# Shaping a minibinder for a Mesorhizobium response regulator domain

The target is a response regulatory domain-containing protein from an unclassified Mesorhizobium; the sequence used may be one domain of it.

Target sequence: MENPLAMLRVLVAEDEYFIAQDITNSLALLGATVVGPVSSGNKALRAIAELDIDAAVLDLNLEGTIDFAVADELTRRNLPFVFATGYDPAVIPPRFARIGLFEKPFDTAELARHLLDVMRDDPQPGASN

Starting binder, 63 residues: GIETMTDRDLTEEGRRMAAFARPNGRPPETLIRQIERRIASGVHADSYRRLLRAYREVVEALQ

The two are predicted to dock like this:
């Protein structure tokens, strides 16, 4: 299947420029339209509220703080997402235990394929450890 | 990839980087450190050095 994410809009919230670009490129190769990338939680929340978002990739450390407000908002809206972070998985609250987690350094192509799987059904087993 | 970018491409990339930093109020040094980490990795280091030069020129022109 060419472009398995075609017509889908994916928000990318990541404040490391090159990582954000790598994620954007990997999603674009699967046909997605990337919203952002944005480098702050406030911009991410604004995009979720004002734009048509189908899924998201979230870094937990935006602007030097760990914040789950964006993840909580995505959950409230029933939007699928994955975490892409440099932090210890132990900082993830139990309410997000089923959300896929990619620790830096990660393969952005693998992350993009995982997001595709999440959008089609439940998270893959290895991503939710 | 970066290794095939012309000088015009690198200037445009520098502008995208400046725009990425500006809405969040981040200082240019934060993105300079990100480029410097890529240089230190050794992969396409000369290309990232060219990008660093372009980014600094873009930032200076905005002041």
């Amino acid at each position: 299947m060419e472009n398995p994410l075609a017509m889908l809009r994916v928000l990318v919230a990541e404040d490391e420029y090159f990582i954000a670009q790598d994620i954007t490129n990997s999603l674009a190769l699967l046909g997605a339209t990337v919203v952002g990338p944005v480098s702050s939680g406030n911009k991410a929340l604004r995009a979720i509220a004002e734009l048509d978002i189908d899924a998201a990739v979230l870094d937990l450390n935006l602007e030097g703080t760990i914040d789950f407000a964006v993840a909580d908002e995505l959950t409230r809206r029933n939007l699928p997402f994955v975490f892409a972070t440099g932090y210890d998985p132990a900082v993830i609250p139990p309410r997000f235990a089923r959300i896929g987690l990619f620790e830096k350094p990660f393969d952005t192509a693998e992350l993009a394929r995982h997001l595709l799987d999440v959008m089609r059904d439940d998270p893959q087993p290895g991503a939710s450890n | 990839g970066i290794e095939t970018m012309t000088d015009r491409d690198l200037t445009e990339e520098g502008r995208r980087m400046a725009a990425f930093a500006r809405p969040n109020g981040r200082p240019p040094e934060t993105l300079i450190r990100q480029i410097e980490r890529r240089i230190a990795s050794g992969v396409h280091a000369d290309s990232y050095r060219r990008l660093l030069r372009a980014y600094r020129e873009v930032v200076e022109a905005l002041q």

The site centres on two aromatic residues of a target helix, Y17 and F18. Beside them lie an acidic target loop, E14 to E16, and another loop carrying P37 to S39.

Every structure and binding effect here is computed, not measured. Each variant is built on and compared with the incumbent, the best design so far.

## 1. R16N+Y48F

Binder R16, in helix 1, grazes target Y17, and binder Y48, in helix 3, rests against target F18. Is R16N+Y48F estimated to strengthen, weaken or preserve binding?

Result: Preserves it, by this estimate, so the starting design remains the incumbent. Both new residues keep the old contacts, suggesting that position 48 can meet target F18 without a hydroxyl.

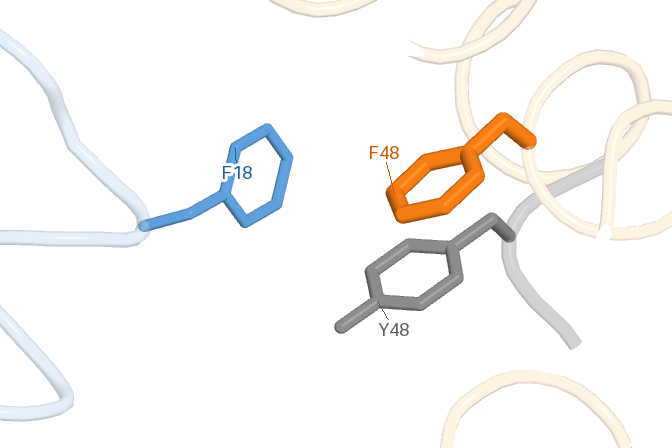
Y48F beside target F18, with the old side chain gray, the new one orange and the target blue. Here and below, any dashes link polar atoms that lie close in one sampled model; a bond that most other predictions lack is treated as absent in the text.

## 2. M17E

Binder M17, in helix 1, lies against target Y17 and F18. Does M17E give the target a stronger predicted partner than the incumbent?

Result: No, a far weaker one in the prediction, with no reliable placement. Burying a charge where methionine covered two aromatic rings is probably costly.

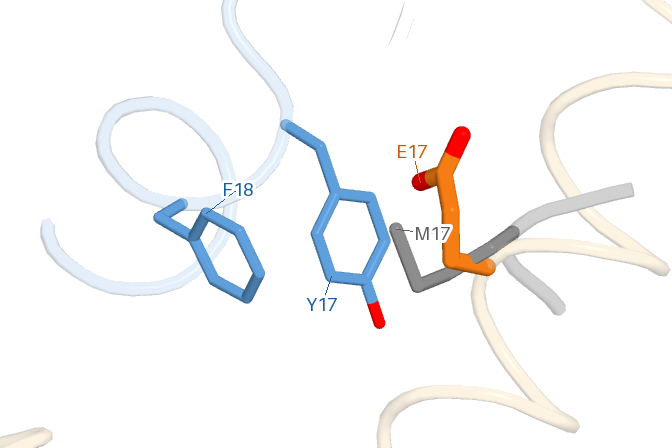
M17E with target Y17 and F18.

## 3. R16W

Binder R16 only brushes target Y17. In which bin does R16W fall: predicted stronger binder, weaker binder or no change?

Result: Weaker binder, by a large predicted margin. The pose is uncertain, and losing arginine's faint contact does not explain so large a drop.

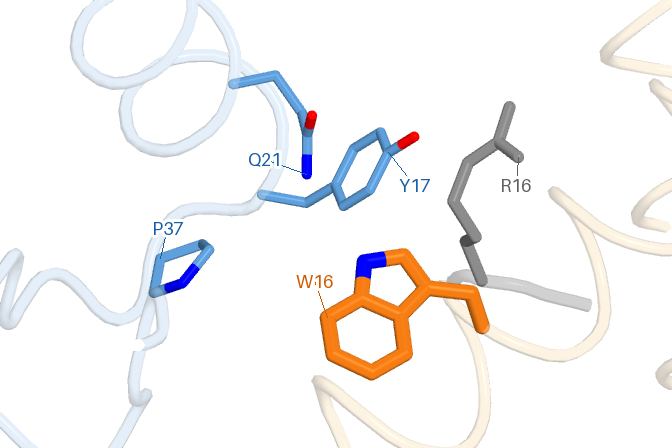
R16W with target Y17, Q21 and P37.

## 4. R16N+S41T

Binder R16 skims target Y17, while binder S41, in helix 2, has no lasting target contact. What does R16N+S41T do to modelled binding?

Result: Nothing notable; modelled binding holds steady and the incumbent stays. Binder N16 settles against target Y17, binder T41 remains unengaged, and binder Q34 loses touch with target F18. These shifts may offset each other.

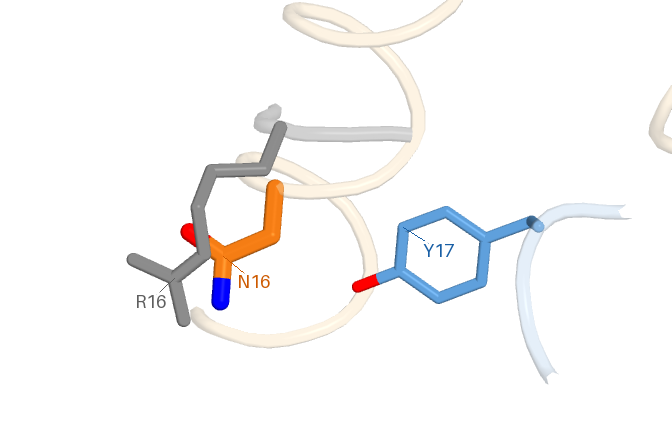
R16N with target Y17.

## 5. E13I+R38E

Binder E13, in helix 1, leans on target Y17 and hydrogen-bonds to it. Binder R38, in helix 2, lies against target F18 and forms a salt bridge with target D22. Does E13I+R38E favour predicted binding or disfavour it?

Result: Disfavours it heavily in the prediction, leaving no dependable pose. Isoleucine cannot make the hydrogen bond, and the reversed charge may repel the acidic site; either or both could be responsible.

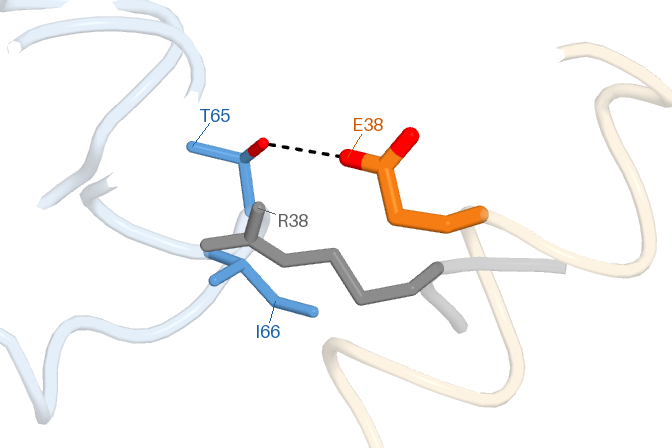
R38E with target T65 and I66, the old binder overlaid on the new pose.

## 6. E60A

Binder E60, in helix 3, makes no consistent contact with the target. Is E60A expected to strengthen binding?

Result: No, expected binding stays about the same, and the substitution is dropped. Binder F20 gains a backbone hydrogen bond to target S39, and binder P23 meets target K43. Binder N24 loses its contacts with target S39, and binder R26 its salt bridge with target D15. Gains and losses seem to balance.

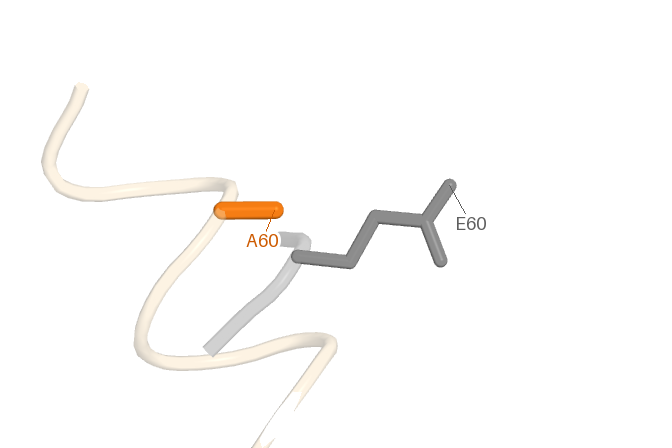
E60A, with no target residue near enough to draw.

## 7. E13W

Binder E13 holds target Y17 through a hydrogen bond and close contact. By best estimate, does E13W strengthen, weaken or preserve binding?

Result: Weakens it greatly, by this estimate, and the binder cannot be placed with confidence. Tryptophan removes the carboxylate that accepts the bond and may crowd the tyrosine.

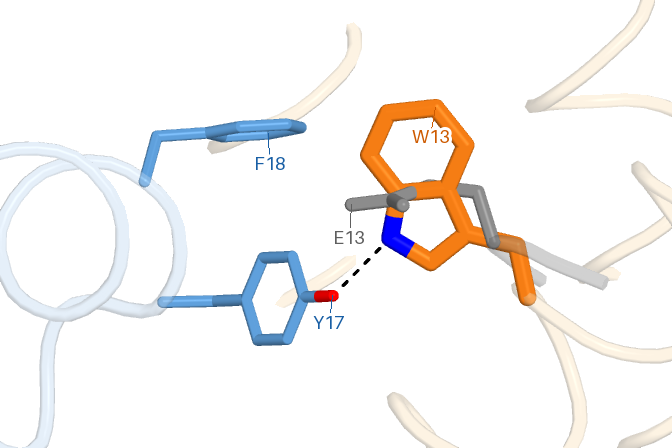
E13W with target Y17 and F18.

## 8. R16L

Binder R16 sits at the fringe of target Y17. Does R16L offer the target a stronger modelled partner?

Result: No, a much weaker one as modelled, without a settled pose. Leucine and tryptophan both fare badly whereas asparagine is tolerated in two pairings, so this position may prefer polar side chains. The contacts do not show why.

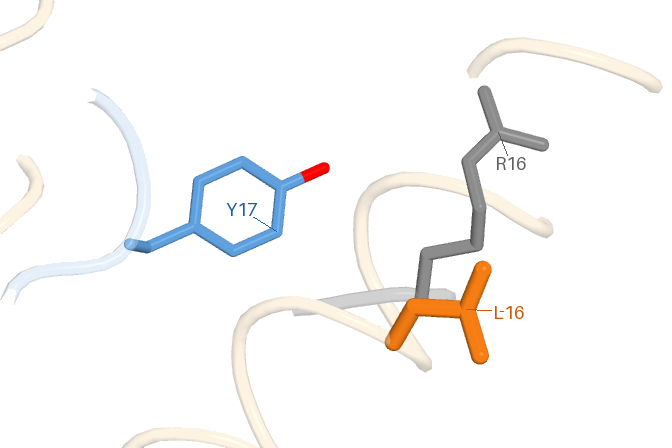
R16L with target Y17.

## 9. N24H+Q34R

Binder N24, in helix 1, hydrogen-bonds to target S39 and S40. Binder Q34, in helix 2, hydrogen-bonds to the backbone of target D15 and Y17 and touches target E16 and F18. Is N24H+Q34R predicted to be a stronger binder, a weaker binder or no change?

Result: A far weaker binder, as predicted, with an unreliable pose. Larger side chains may disrupt either set of hydrogen bonds, and the two effects cannot be separated.

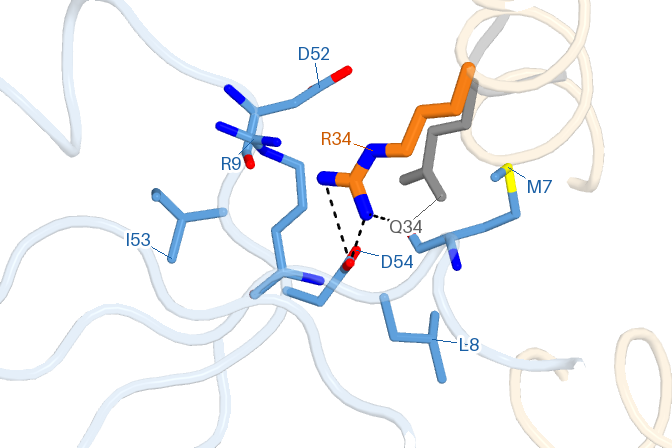
Q34R with target M7, L8, R9, D52, I53 and D54, the old binder overlaid on the new pose.

## 10. Q34Y

The amide of binder Q34 reaches the target backbone at D15 and Y17. What does Q34Y do to computed binding?

Result: It weakens computed binding sharply, and no trustworthy pose emerges. Glutamine can donate and accept hydrogen bonds through one compact group, a geometry tyrosine probably cannot reproduce.

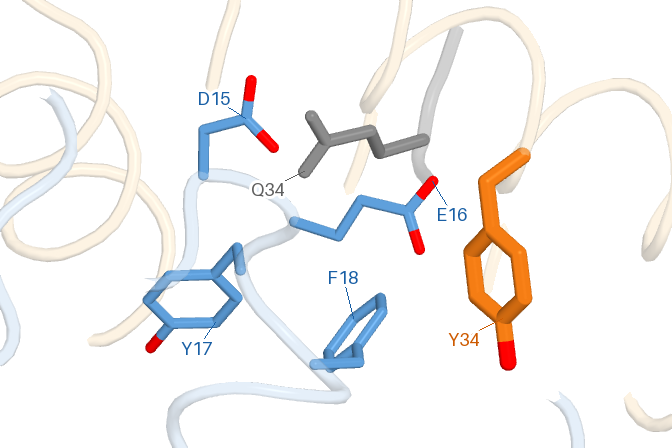
Q34Y with target D15, E16, Y17 and F18.

## 11. E13F

Binder E13 supplies a hydrogen-bond partner for target Y17. Does the prediction favour E13F or disfavour it?

Result: Disfavours it, though less severely than E13W. The placement is again doubtful. An aromatic ring apparently does not make up for the lost polar contact.

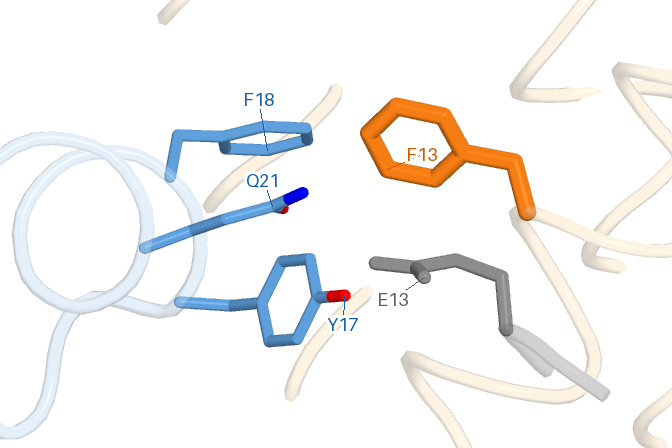
E13F with target Y17, F18 and Q21.

## 12. Q34A

Binder Q34 nestles against target E16 and F18 while bonding to the neighbouring backbone. Does Q34A strengthen predicted binding?

Result: No, predicted binding gets far weaker and the pose becomes uncertain. Since small alanine fares badly just as large tyrosine does, losing the amide's hydrogen bonds is a likelier cause than crowding alone.

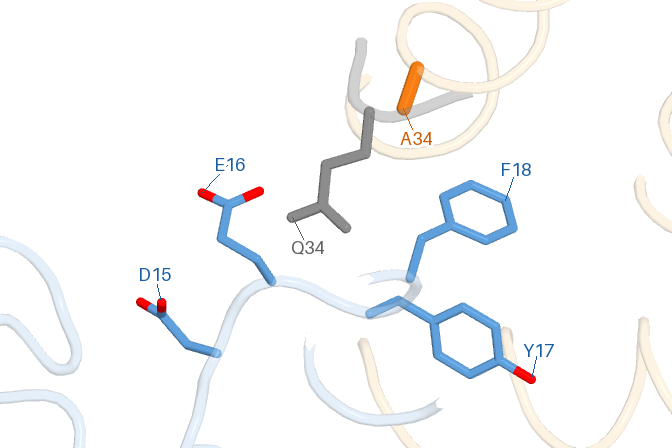
Q34A with target D15, E16, Y17 and F18.

## 13. M17Q+L51P

Binder M17 covers target Y17 and F18, and binder L51, in helix 3, also touches that F18. Is M17Q+L51P estimated to strengthen, weaken or preserve binding?

Result: Weakens it greatly, by this estimate, with no secure placement. Glutamine brings polarity to a hydrophobic patch and proline may break helix 3, but neither can be blamed individually.

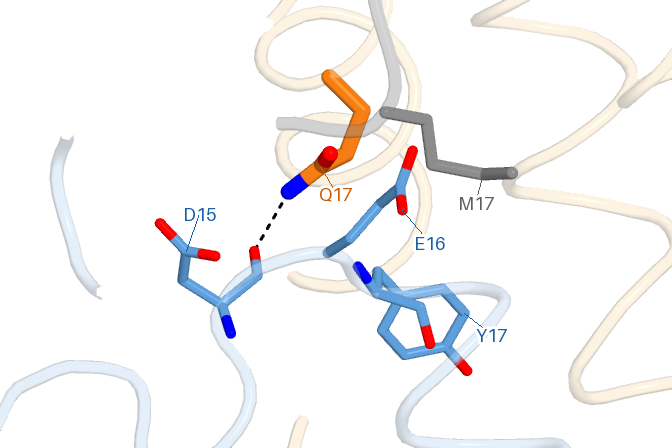
M17Q with target D15, E16 and Y17, the old binder overlaid on the new pose.

## 14. P23A+Y48F

Binder P23, in helix 1, just reaches target K43, and binder Y48 rests on target F18. Does P23A+Y48F give the target a stronger predicted partner?

Result: Yes, a far stronger one in the prediction, and it becomes the incumbent. Both positions keep their contacts. Elsewhere, binder N24 gains a hydrogen bond to the backbone of target P37, and binder R38 a salt bridge with target E16. Binder F20 leaves target S39, binder Q34 leaves target F18, and binder R26 loses its salt bridge with target D15.

Replacing proline may regularize helix 1 and reposition binder N24. The neutral outcome of R16N+Y48F hints at a role for P23A, but no variant isolates it.

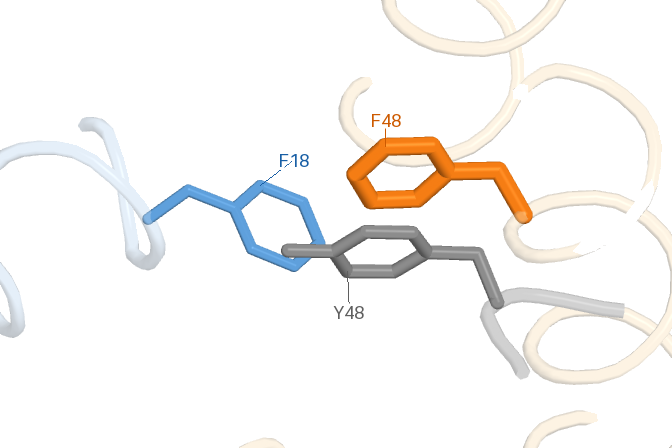
Y48F with target F18.

## 15. M17W

In the new incumbent, binder M17 still spans target Y17 and F18. Where does the prediction sort M17W: stronger binder, weaker binder or no change?

Result: A much weaker predicted binder, lacking a reliable pose. Taken with M17E, this suggests that the space suits a side chain both nonpolar and slender.

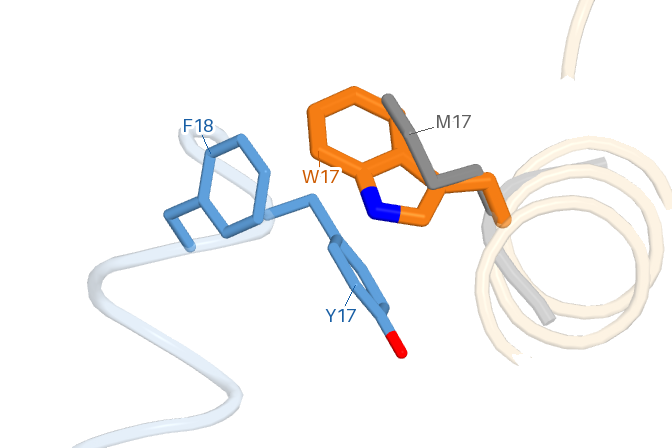
M17W with target Y17 and F18.

## 16. E13M+F20W

Binder E13 hydrogen-bonds to target Y17, and binder F20, also in helix 1, sits against target D15, Y17 and P37. What does E13M+F20W do to modelled binding?

Result: Nothing notable; modelled binding holds steady, and the pair is not kept. Binder M13 only grazes target Y17. Binder W20 touches target D15, Y17 and S39 and hydrogen-bonds to the backbone of target P37, perhaps compensating for the bond lost at position 13.

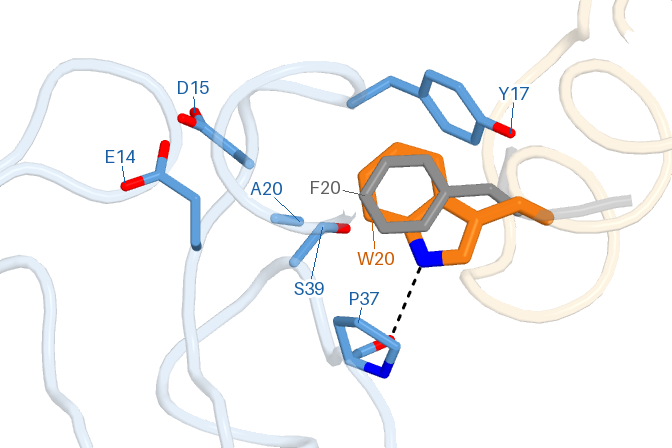
F20W with target E14, D15, Y17, A20, P37 and S39.

## 17. R26L

Binder R26, in the loop after helix 1, now hydrogen-bonds to the backbone of target D15. Does R26L favour computed binding or disfavour it?

Result: Favours it, as computed, and R26L joins P23A+Y48F in the incumbent. Binder L26 merely brushes target S39, but binder L31, in helix 2, now meets target Y17. The benefit may be indirect, with leucine letting nonpolar side chains close around that ring.

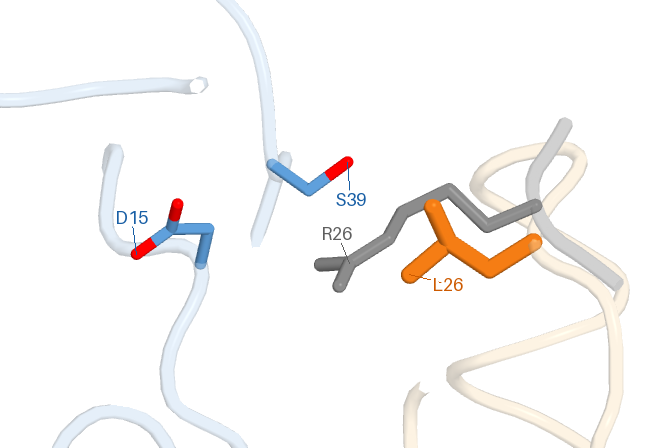
R26L with target D15 and S39.

## 18. R16Q+L51H

Binder R16 lightly contacts target Y17 and Q21, and binder L51 presses against target F18. Is R16Q+L51H expected to strengthen binding?

Result: No, expected binding gets weaker. Binder Q16 gains a hydrogen bond to target Y17, and binder H51 still meets target F18. Polar histidine may suit that hydrophobic spot poorly, though the pairing leaves the cause open.

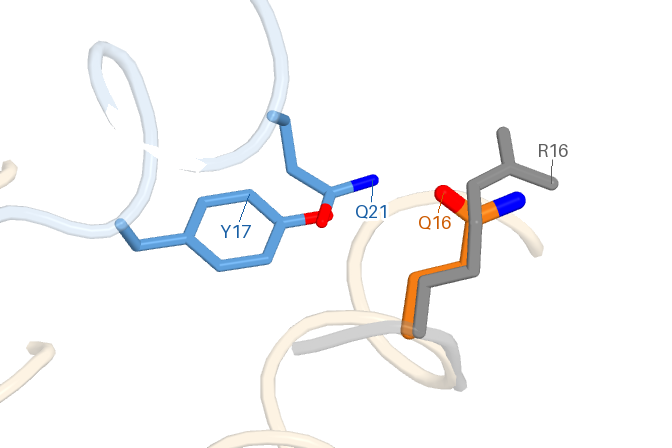
R16Q with target Y17 and Q21.

## 19. E13V+I35L

Binder E13 bonds to target Y17, and binder I35, in helix 2, flanks target F18. By best estimate, does E13V+I35L strengthen, weaken or preserve binding?

Result: Weakens it, by this estimate. Binder L35 still reaches target F18, but binder V13 scarcely meets target Y17, and binder L31 loses that contact. A looser hold on the tyrosine is a plausible cause, to which either substitution could contribute.

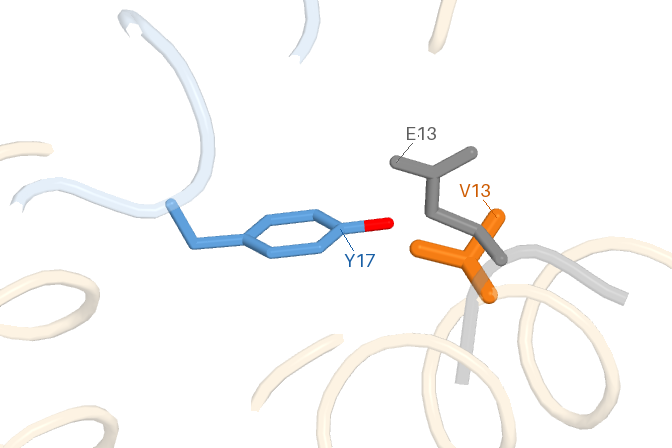
E13V with target Y17.

## What does this target want from a binder?

The best design is P23A+R26L+Y48F, predicted to bind far better than the start, with a confidently modelled interface.

Final sequence: GIETMTDRDLTEEGRRMAAFARANGLPPETLIRQIERRIASGVHADSFRRLLRAYREVVEALQ

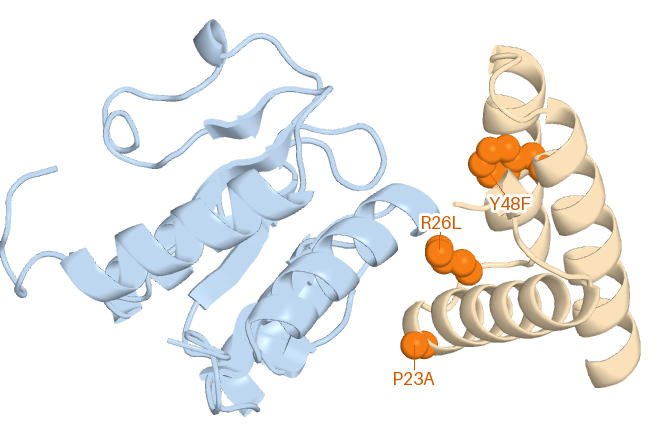
The final complex, target pale blue and binder pale orange, with the side chains changed by P23A+R26L+Y48F as orange spheres.

The predictions favour a largely nonpolar cradle for the target's two rings. Binder M17, F20 and L31 surround target Y17, while binder M17, I35, R38, F48 and L51 surround target F18. Slender methionine is preferred at binder position 17, and position 20 appears to accommodate a larger aromatic.

They also favour well-placed polar groups around that cradle: binder E13 bonding to target Y17, the amide of binder Q34 to the backbone of target D15 and Y17, binder N24 to target P37 and S39, and positively charged binder R38 pairing with target E16. At the binder's edge, they prefer a polar residue at 16 and leucine at 26, along with the combination of alanine at 23 and phenylalanine at 48.

In the binder, the predictions argue against aromatics at 13, large hydrophobic residues at 16, negative charge or bulk at 17, and replacing Q34. Charge reversal at 38 and proline or histidine at 51 also look risky, although that evidence comes only from paired substitutions.